# Nanobody variants against the Tol-pal system-associated acyl-CoA thioesterase

The target is the Tol-pal system-associated acyl-CoA thioesterase from Pseudomonadota.

Target sequence: MKGESIFRVYYEDTDAGGIVYHANYLRFMERGRAEWLRSLGLDQNILKTDYSILFVVVKSEIYYKSPARLDDQIKVFTEVKQLKRASVIFAQRIENSLVELCMANNVVACVDSKSLVPKRIPDQLLGIFTNGD

Starting nanobody, numbered sequentially along the chain: EVQLVESGGGLVQAGGSLGLSCSASGLIFSRYSMGWYRQAPGKQREFVARILVHGIPLYADTVKGRFTISRDNAKNTVYLQMNSLKPEDTAVYYCSSKELDTPPYWGQGTLVTVSS

Structure prediction before any mutation:
Amino acid sequence: MKGESIFRVYYEDTDAGGIVYHANYLRFMERGRAEWLRSLGLDQNILKTDYSILFVVVKSEIYYKSPARLDDQIKVFTEVKQLKRASVIFAQRIENSLVELCMANNVVACVDSKSLVPKRIPDQLLGIFTNGD
Amino acid sequence: EVQLVESGGGLVQAGGSLGLSCSASGLIFSRYSMGWYRQAPGKQREFVARILVHGIPLYADTVKGRFTISRDNAKNTVYLQMNSLKPEDTAVYYCSSKELDTPPYWGQGTLVTVSS
């Protein structure tokens, strides 16, 4: 399943130089993954209450191409690159109307919602994650 | 005001079957995922089944293959067909309704007793 989300850059997202602070791209990408999950009819609460799981980021590999600026409309693309037994690798990229701003591989681990110990992704969810196109 | 009313609970022999239903009012039913949870005496409430807004069912491992969840959006009703019942299925069964990113609503529950 591929996801697409649109956000506006607000003053709070920028630094003194008027461009998006580099760490905030991670927040935009997190919102993109959340919207991807919502498009499947799920949210974090359902995962927690039904399966006692959470997905937590364990690795982000980000390549910054061009800056986003105040008032830019940005588009976050989210795609499952690899689906493993206890983790998901997302390929994500962000564009404005002109250029690609950044790209990333984000690894999220499936963990128990209370202990935060690694936990196998339920087979029913694996089926949903692979059939989302 | 949202109201969820379960029905269909009762006493059944092990190996038997029972159908539960839950009628919902005060909500736009098609926007909600519907679920069943259960709580045995002295235990925490546990997930049984959920049916997503798009009709995809999800089951706890302990009931998969024995229970079937379904919904009728025209009647604002969710159903749980329970087959091959076991004494460990004895519990109060609660209906739940949940819209994405909001807290769930809960029914008052219906008692299911499975005798050996």

All structures and binding outcomes here are predictions from modelled interfaces, not measurements.

## D to T at position 101

Predicted binding after D to T at position 101 is far worse than that of the reference, the best design so far, which here is the starting nanobody. In CDR3, D101 forms a salt bridge with target R38 and a backbone hydrogen bond to target D43, while lying close to the negative charge of D43. Threonine removes the charge and adds a branch next to the backbone. The variant has no reliable modelled placement, so it is unclear which change matters.

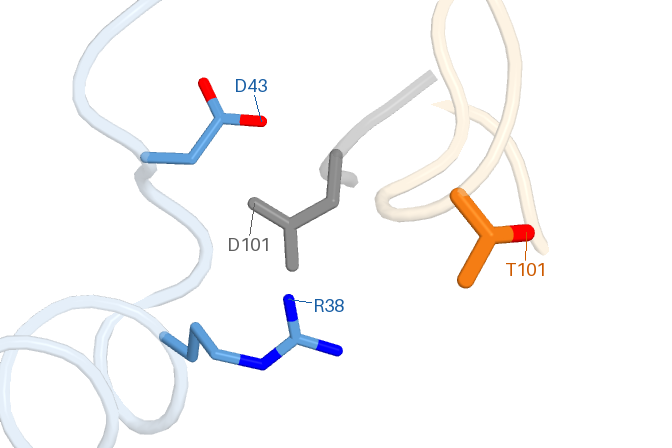
D to T at position 101, overlaid on the reference pose near target R38 and D43, with the old side chain gray, the new one orange and target residues blue. Here and below, any dashes link polar atoms that lie close in one sampled model; only those that persist from model to model count as bonds in the text.

## L to I at position 58

Carrying L to I at position 58, the nanobody is predicted to bind far worse than the reference. L58, in CDR2, rests against target Y51 and Q124, whereas the isoleucine variant finds no dependable binding geometry. The two side chains are isomers, which suggests that this site is sensitive to shape as well as hydrophobicity.

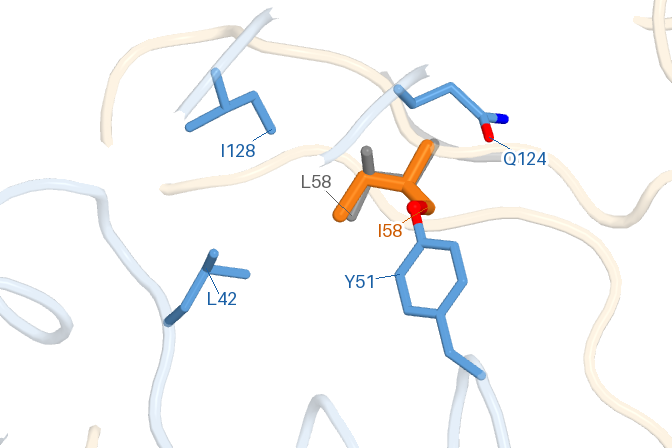
L to I at position 58, with target L42, Y51, Q124 and I128.

## Y to F at position 59 and D to V at position 101

Once Y to F at position 59 and D to V at position 101 are made, the nanobody is expected to grip the target far more loosely than the reference does. The complex is too uncertain to assign new contacts. Y59, in CDR2, hydrogen bonds to target Q124 through its backbone, which phenylalanine could also do. Valine shares threonine's branched shape, making position 101 the likelier cause, although the pair cannot establish this.

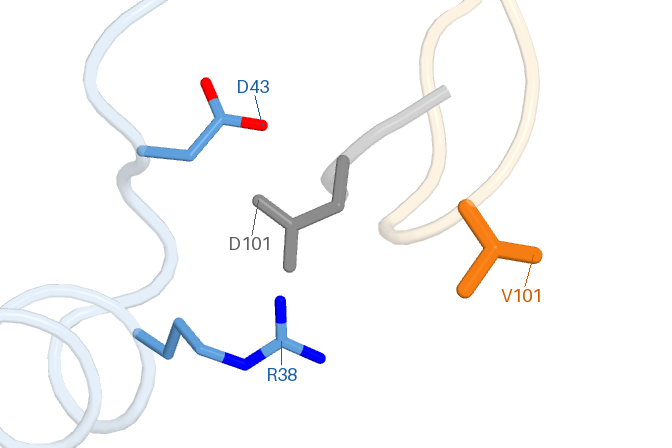
D to V at position 101, overlaid on the reference pose near target R38 and D43.

## H to S at position 54 and P to D at position 103

With H to S at position 54 and P to D at position 103, the modelled association is favored over that of the reference. Neither position, in CDR2 and CDR3 respectively, touches the target consistently before or after, so the contacts do not explain the gain. Both substitutions are carried forward in the new reference.

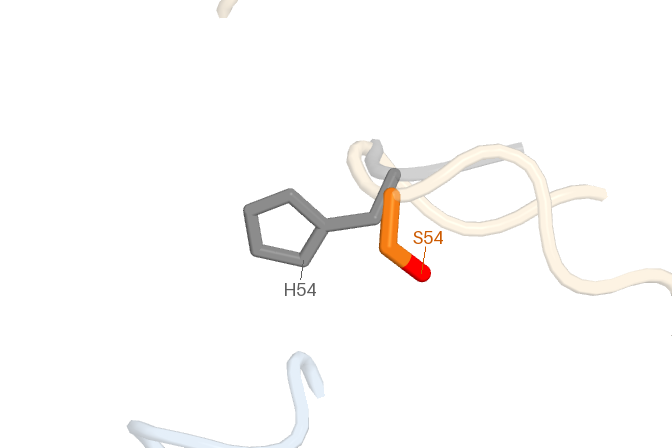
H to S at position 54, with no target residue near enough to draw.

## K to Y at position 98

Computed binding after K to Y at position 98 is better than that of the reference. The CDR3 lysine forms a salt bridge with target D43 and lies against N45 and I46. Tyrosine gives up the charge pairing but hydrogen bonds to D43 and N45 and fits against D43 and I46. A broad ring with a polar tip appears to suit this partly polar, partly hydrophobic patch. Y98 joins the reference.

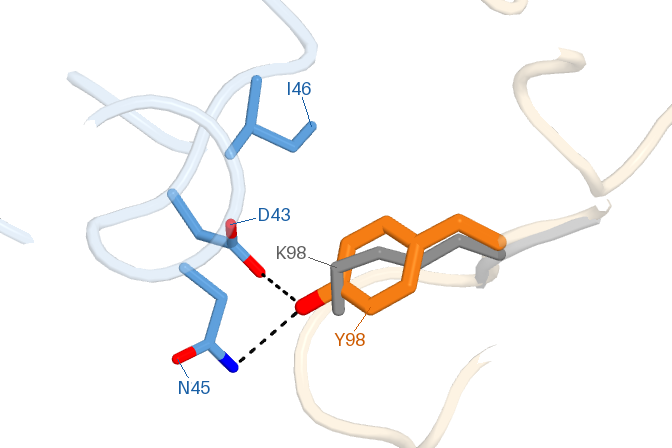
K to Y at position 98, with target D43, N45 and I46.

## P to L at position 57 and D to E at position 101

Carrying P to L at position 57 and D to E at position 101, the nanobody is predicted to bind worse than the reference. Position 57, in CDR2, only grazes target Q124 with either residue. E101 keeps the salt bridge to target R38 and the backbone bond to D43, leans against R38, and no longer crowds the charge of D43. These seemingly favorable contacts do not account for the decline, which could stem from either substitution.

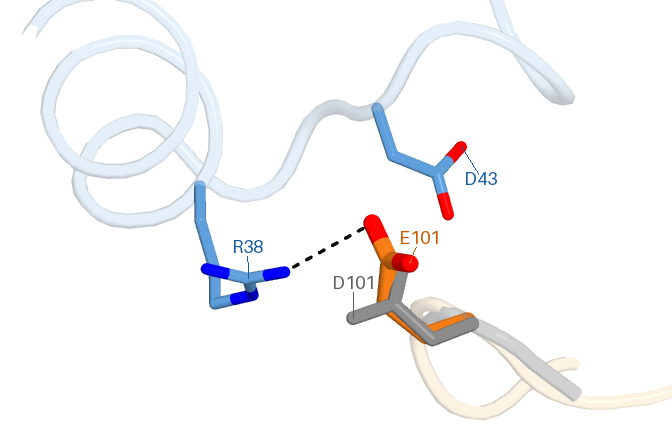
D to E at position 101, with target R38 and D43.

## R to F at position 50

Once R to F at position 50 is made, the expected grip is far looser than that of the reference. R50, in CDR2, lies along target I46 and forms a salt bridge with target D50. Phenylalanine offers a hydrophobic surface but cannot pair with a carboxylate, and no convincing complex emerges. The loss of the charged partner for D50 is a plausible cause.

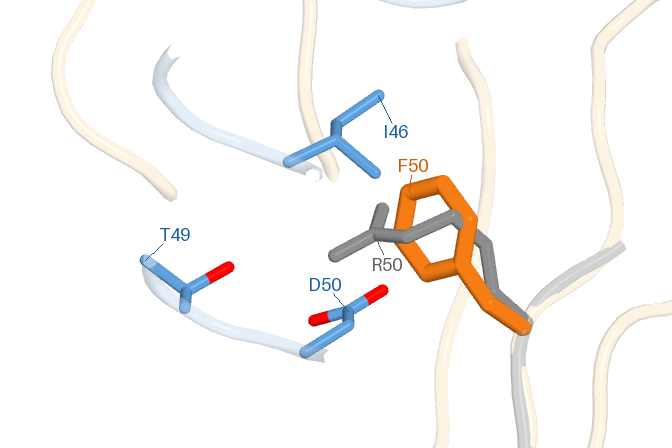
R to F at position 50, overlaid on the reference pose near target I46, T49 and D50.

## Y to R at position 98 and L to H at position 100

With Y to R at position 98 and L to H at position 100, the predicted association is strongly disfavored relative to the reference. The variant lacks a trustworthy pose. Arginine removes the ring that meets target D43, N45 and I46, while histidine puts a polar ring where L100, also in CDR3, nestles against target R38, G41, L42 and D43. Either change could disrupt the fit of the loop.

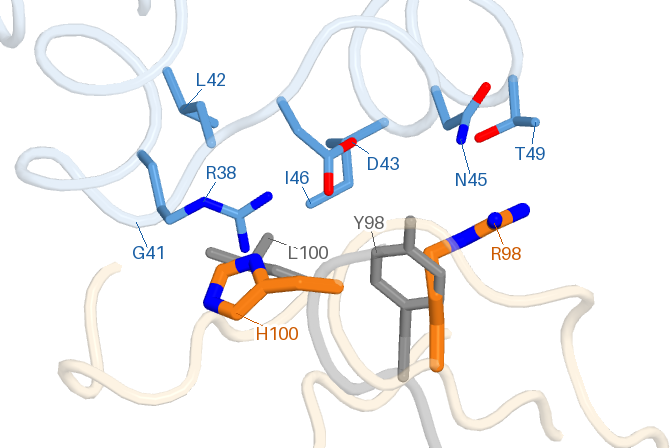
Y to R at position 98 and L to H at position 100, with target R38, G41, L42, D43, N45, I46 and T49.

## R to G at position 50 and P to A at position 57

Modelled binding after R to G at position 50 and P to A at position 57 is far worse than that of the reference. Glycine has no side chain to reach target I46 or D50, and the nanobody's placement becomes uncertain. The result agrees with the earlier loss of R50, though replacing the rigid proline may contribute.

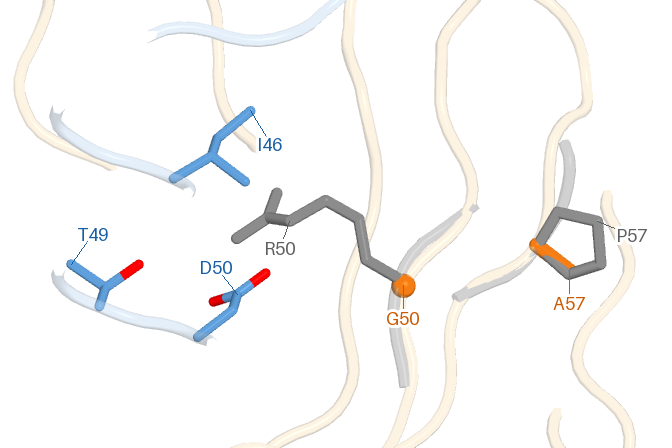
R to G at position 50 and P to A at position 57, overlaid on the reference pose near target I46, T49 and D50.

## S to F at position 33 and Y to M at position 98

Carrying S to F at position 33 and Y to M at position 98, the nanobody is predicted to bind far worse than the reference. S33, in CDR1, just brushes target I46, and a phenyl ring may crowd that spot. Methionine lacks the hydroxyl that tyrosine can offer to target D43 and N45. With no well-defined complex and both changes present, neither explanation can be singled out.

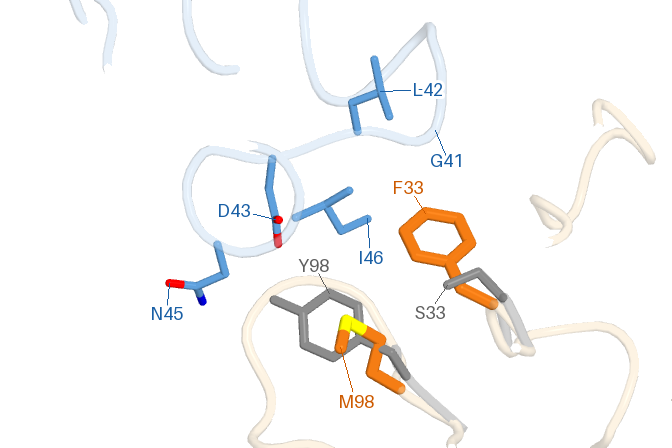
S to F at position 33 and Y to M at position 98, overlaid on the reference pose near target D43, N45 and I46.

## S to L at position 33 and Y to L at position 59

Once S to L at position 33 and Y to L at position 59 are made, the nanobody is expected to hold the target far more loosely than the reference does. L33 makes fuller contact with target I46, and L59 keeps the backbone bond to target Q124. However, the neighboring nanobody residue L58 loses its contact with Q124. The added packing at I46 may therefore come with a shift in how CDR2 sits.

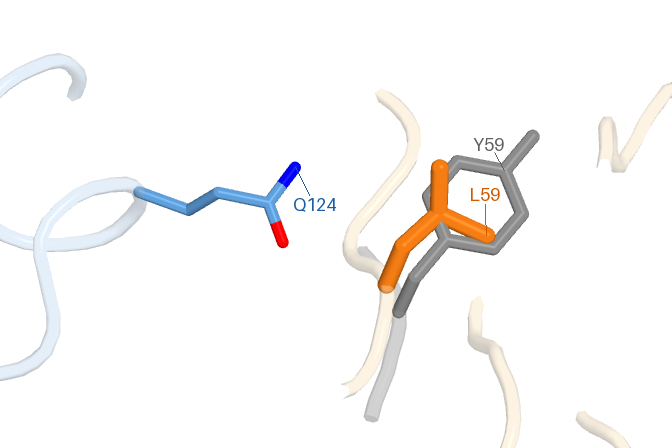
Y to L at position 59, with target Q124.

## I to V at position 56 and D to G at position 101

With I to V at position 56 and D to G at position 101, the computed association is favored over that of the reference. The smaller V56, in CDR2, still rests on target I128. G101 keeps the backbone bond to target D43 and sheds both the salt bridge to R38 and the nearby like charge.

The salt bridge is thus dispensable in this setting. Relief of repulsion cannot be the whole explanation, since threonine and valine are also uncharged. Glycine may let the loop adopt a shape that branched residues resist, but its effect is not separated from that of V56. Both substitutions enter the reference.

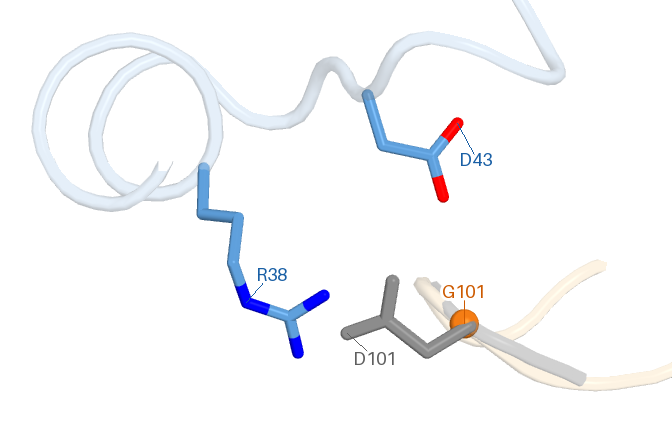
D to G at position 101, with target R38 and D43.

## L to I at position 52 and Y to S at position 59

Predicted binding after L to I at position 52 and Y to S at position 59 is worse than that of the reference. L52, in CDR2, sits firmly against target L42, whereas I52 only skims L40, G41, L42 and I128. S59 retains the backbone bond to target Q124 and adds another hydrogen bond to it. That addition apparently fails to offset the looser packing, the missing ring, or both.

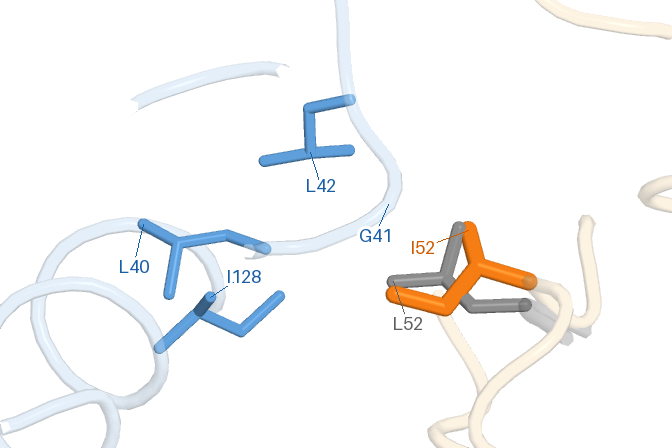
L to I at position 52, with target L40, G41, L42 and I128.

## S to A at position 33 and Y to G at position 59

Carrying S to A at position 33 and Y to G at position 59, the nanobody is predicted to bind far worse than the reference. A33 loses the serine's light touch on target I46. G59 preserves the backbone bond to target Q124, but nanobody L58 again parts from Q124. This echoes the L59 variant and suggests that side chain 59 helps position its neighbor, although both variants also alter position 33.

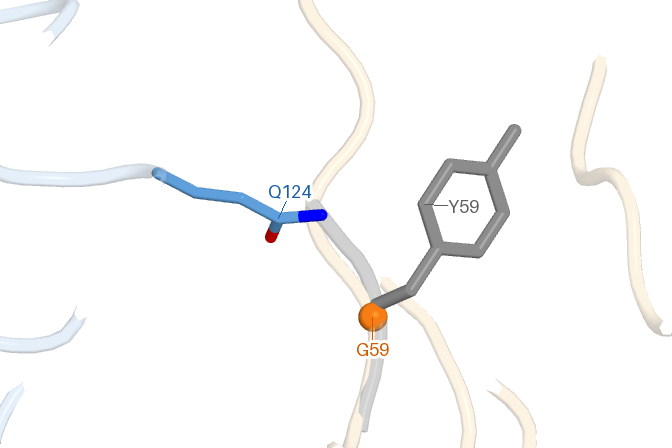
Y to G at position 59, with target Q124.

## Y to F at position 59

Once Y to F at position 59 is made, the expected grip is about as tight as that of the reference. The backbone bond to target Q124 persists, and the hydroxyl appears unnecessary. This points to V101 as the main liability in the earlier pairing with F59, although the background has since changed. The reference keeps Y59.

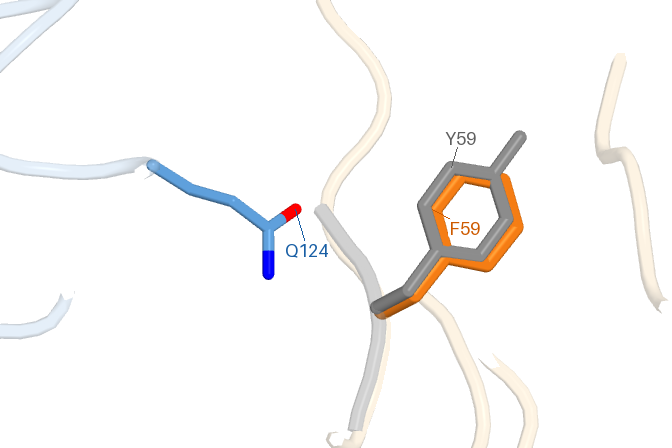
Y to F at position 59, with target Q124.

## What the target favors

The best design combines H to S at position 54, I to V at position 56, K to Y at position 98, D to G at position 101 and P to D at position 103. Its interface is modelled with confidence, and it is predicted to bind far better than the starting nanobody.

Final sequence: EVQLVESGGGLVQAGGSLGLSCSASGLIFSRYSMGWYRQAPGKQREFVARILVSGVPLYADTVKGRFTISRDNAKNTVYLQMNSLKPEDTAVYYCSSYELGTDPYWGQGTLVTVSS

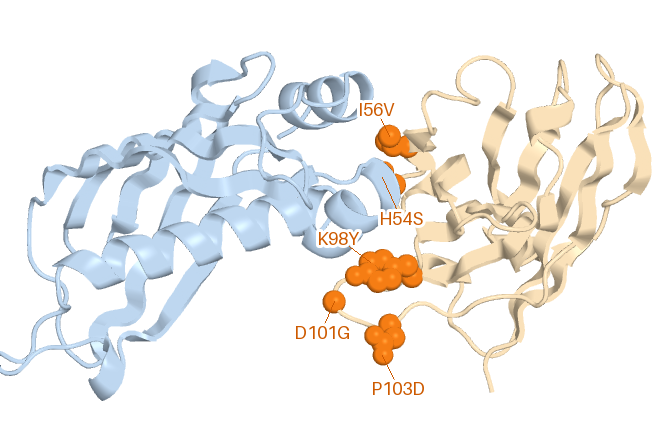
The final complex, with the target pale blue, the nanobody pale orange and side chains that differ from the start as orange spheres.

Around target I46 and D50, the predictions favor arginine at nanobody position 50, which provides both packing and a complementary charge. Framework Y37 hydrogen bonds to D50 and F47 lies against it, though neither is varied.

Along the target stretch from R38 to I46, they favor tyrosine at position 98 for its combination of packing and hydrogen bonding, leucine at 100 for close packing, and a backbone bond from 101 to D43. Glycine at 101 does best, in company with V56.

On the CDR2 side, the preferred residues are leucine at 52 against target L42, valine or isoleucine at 56 against I128, and leucine at 58 against Q124. Position 59 binds Q124 through its backbone and appears to prefer an aromatic ring, with or without a hydroxyl.

The predictions argue against removing R50, placing isoleucine at 58, or putting threonine or valine at 101. On the weaker evidence of paired substitutions, they also discourage replacing S33, L52, Y98 or L100, or losing the ring at 59. An added contact or a preserved salt bridge does not by itself ensure better predicted binding.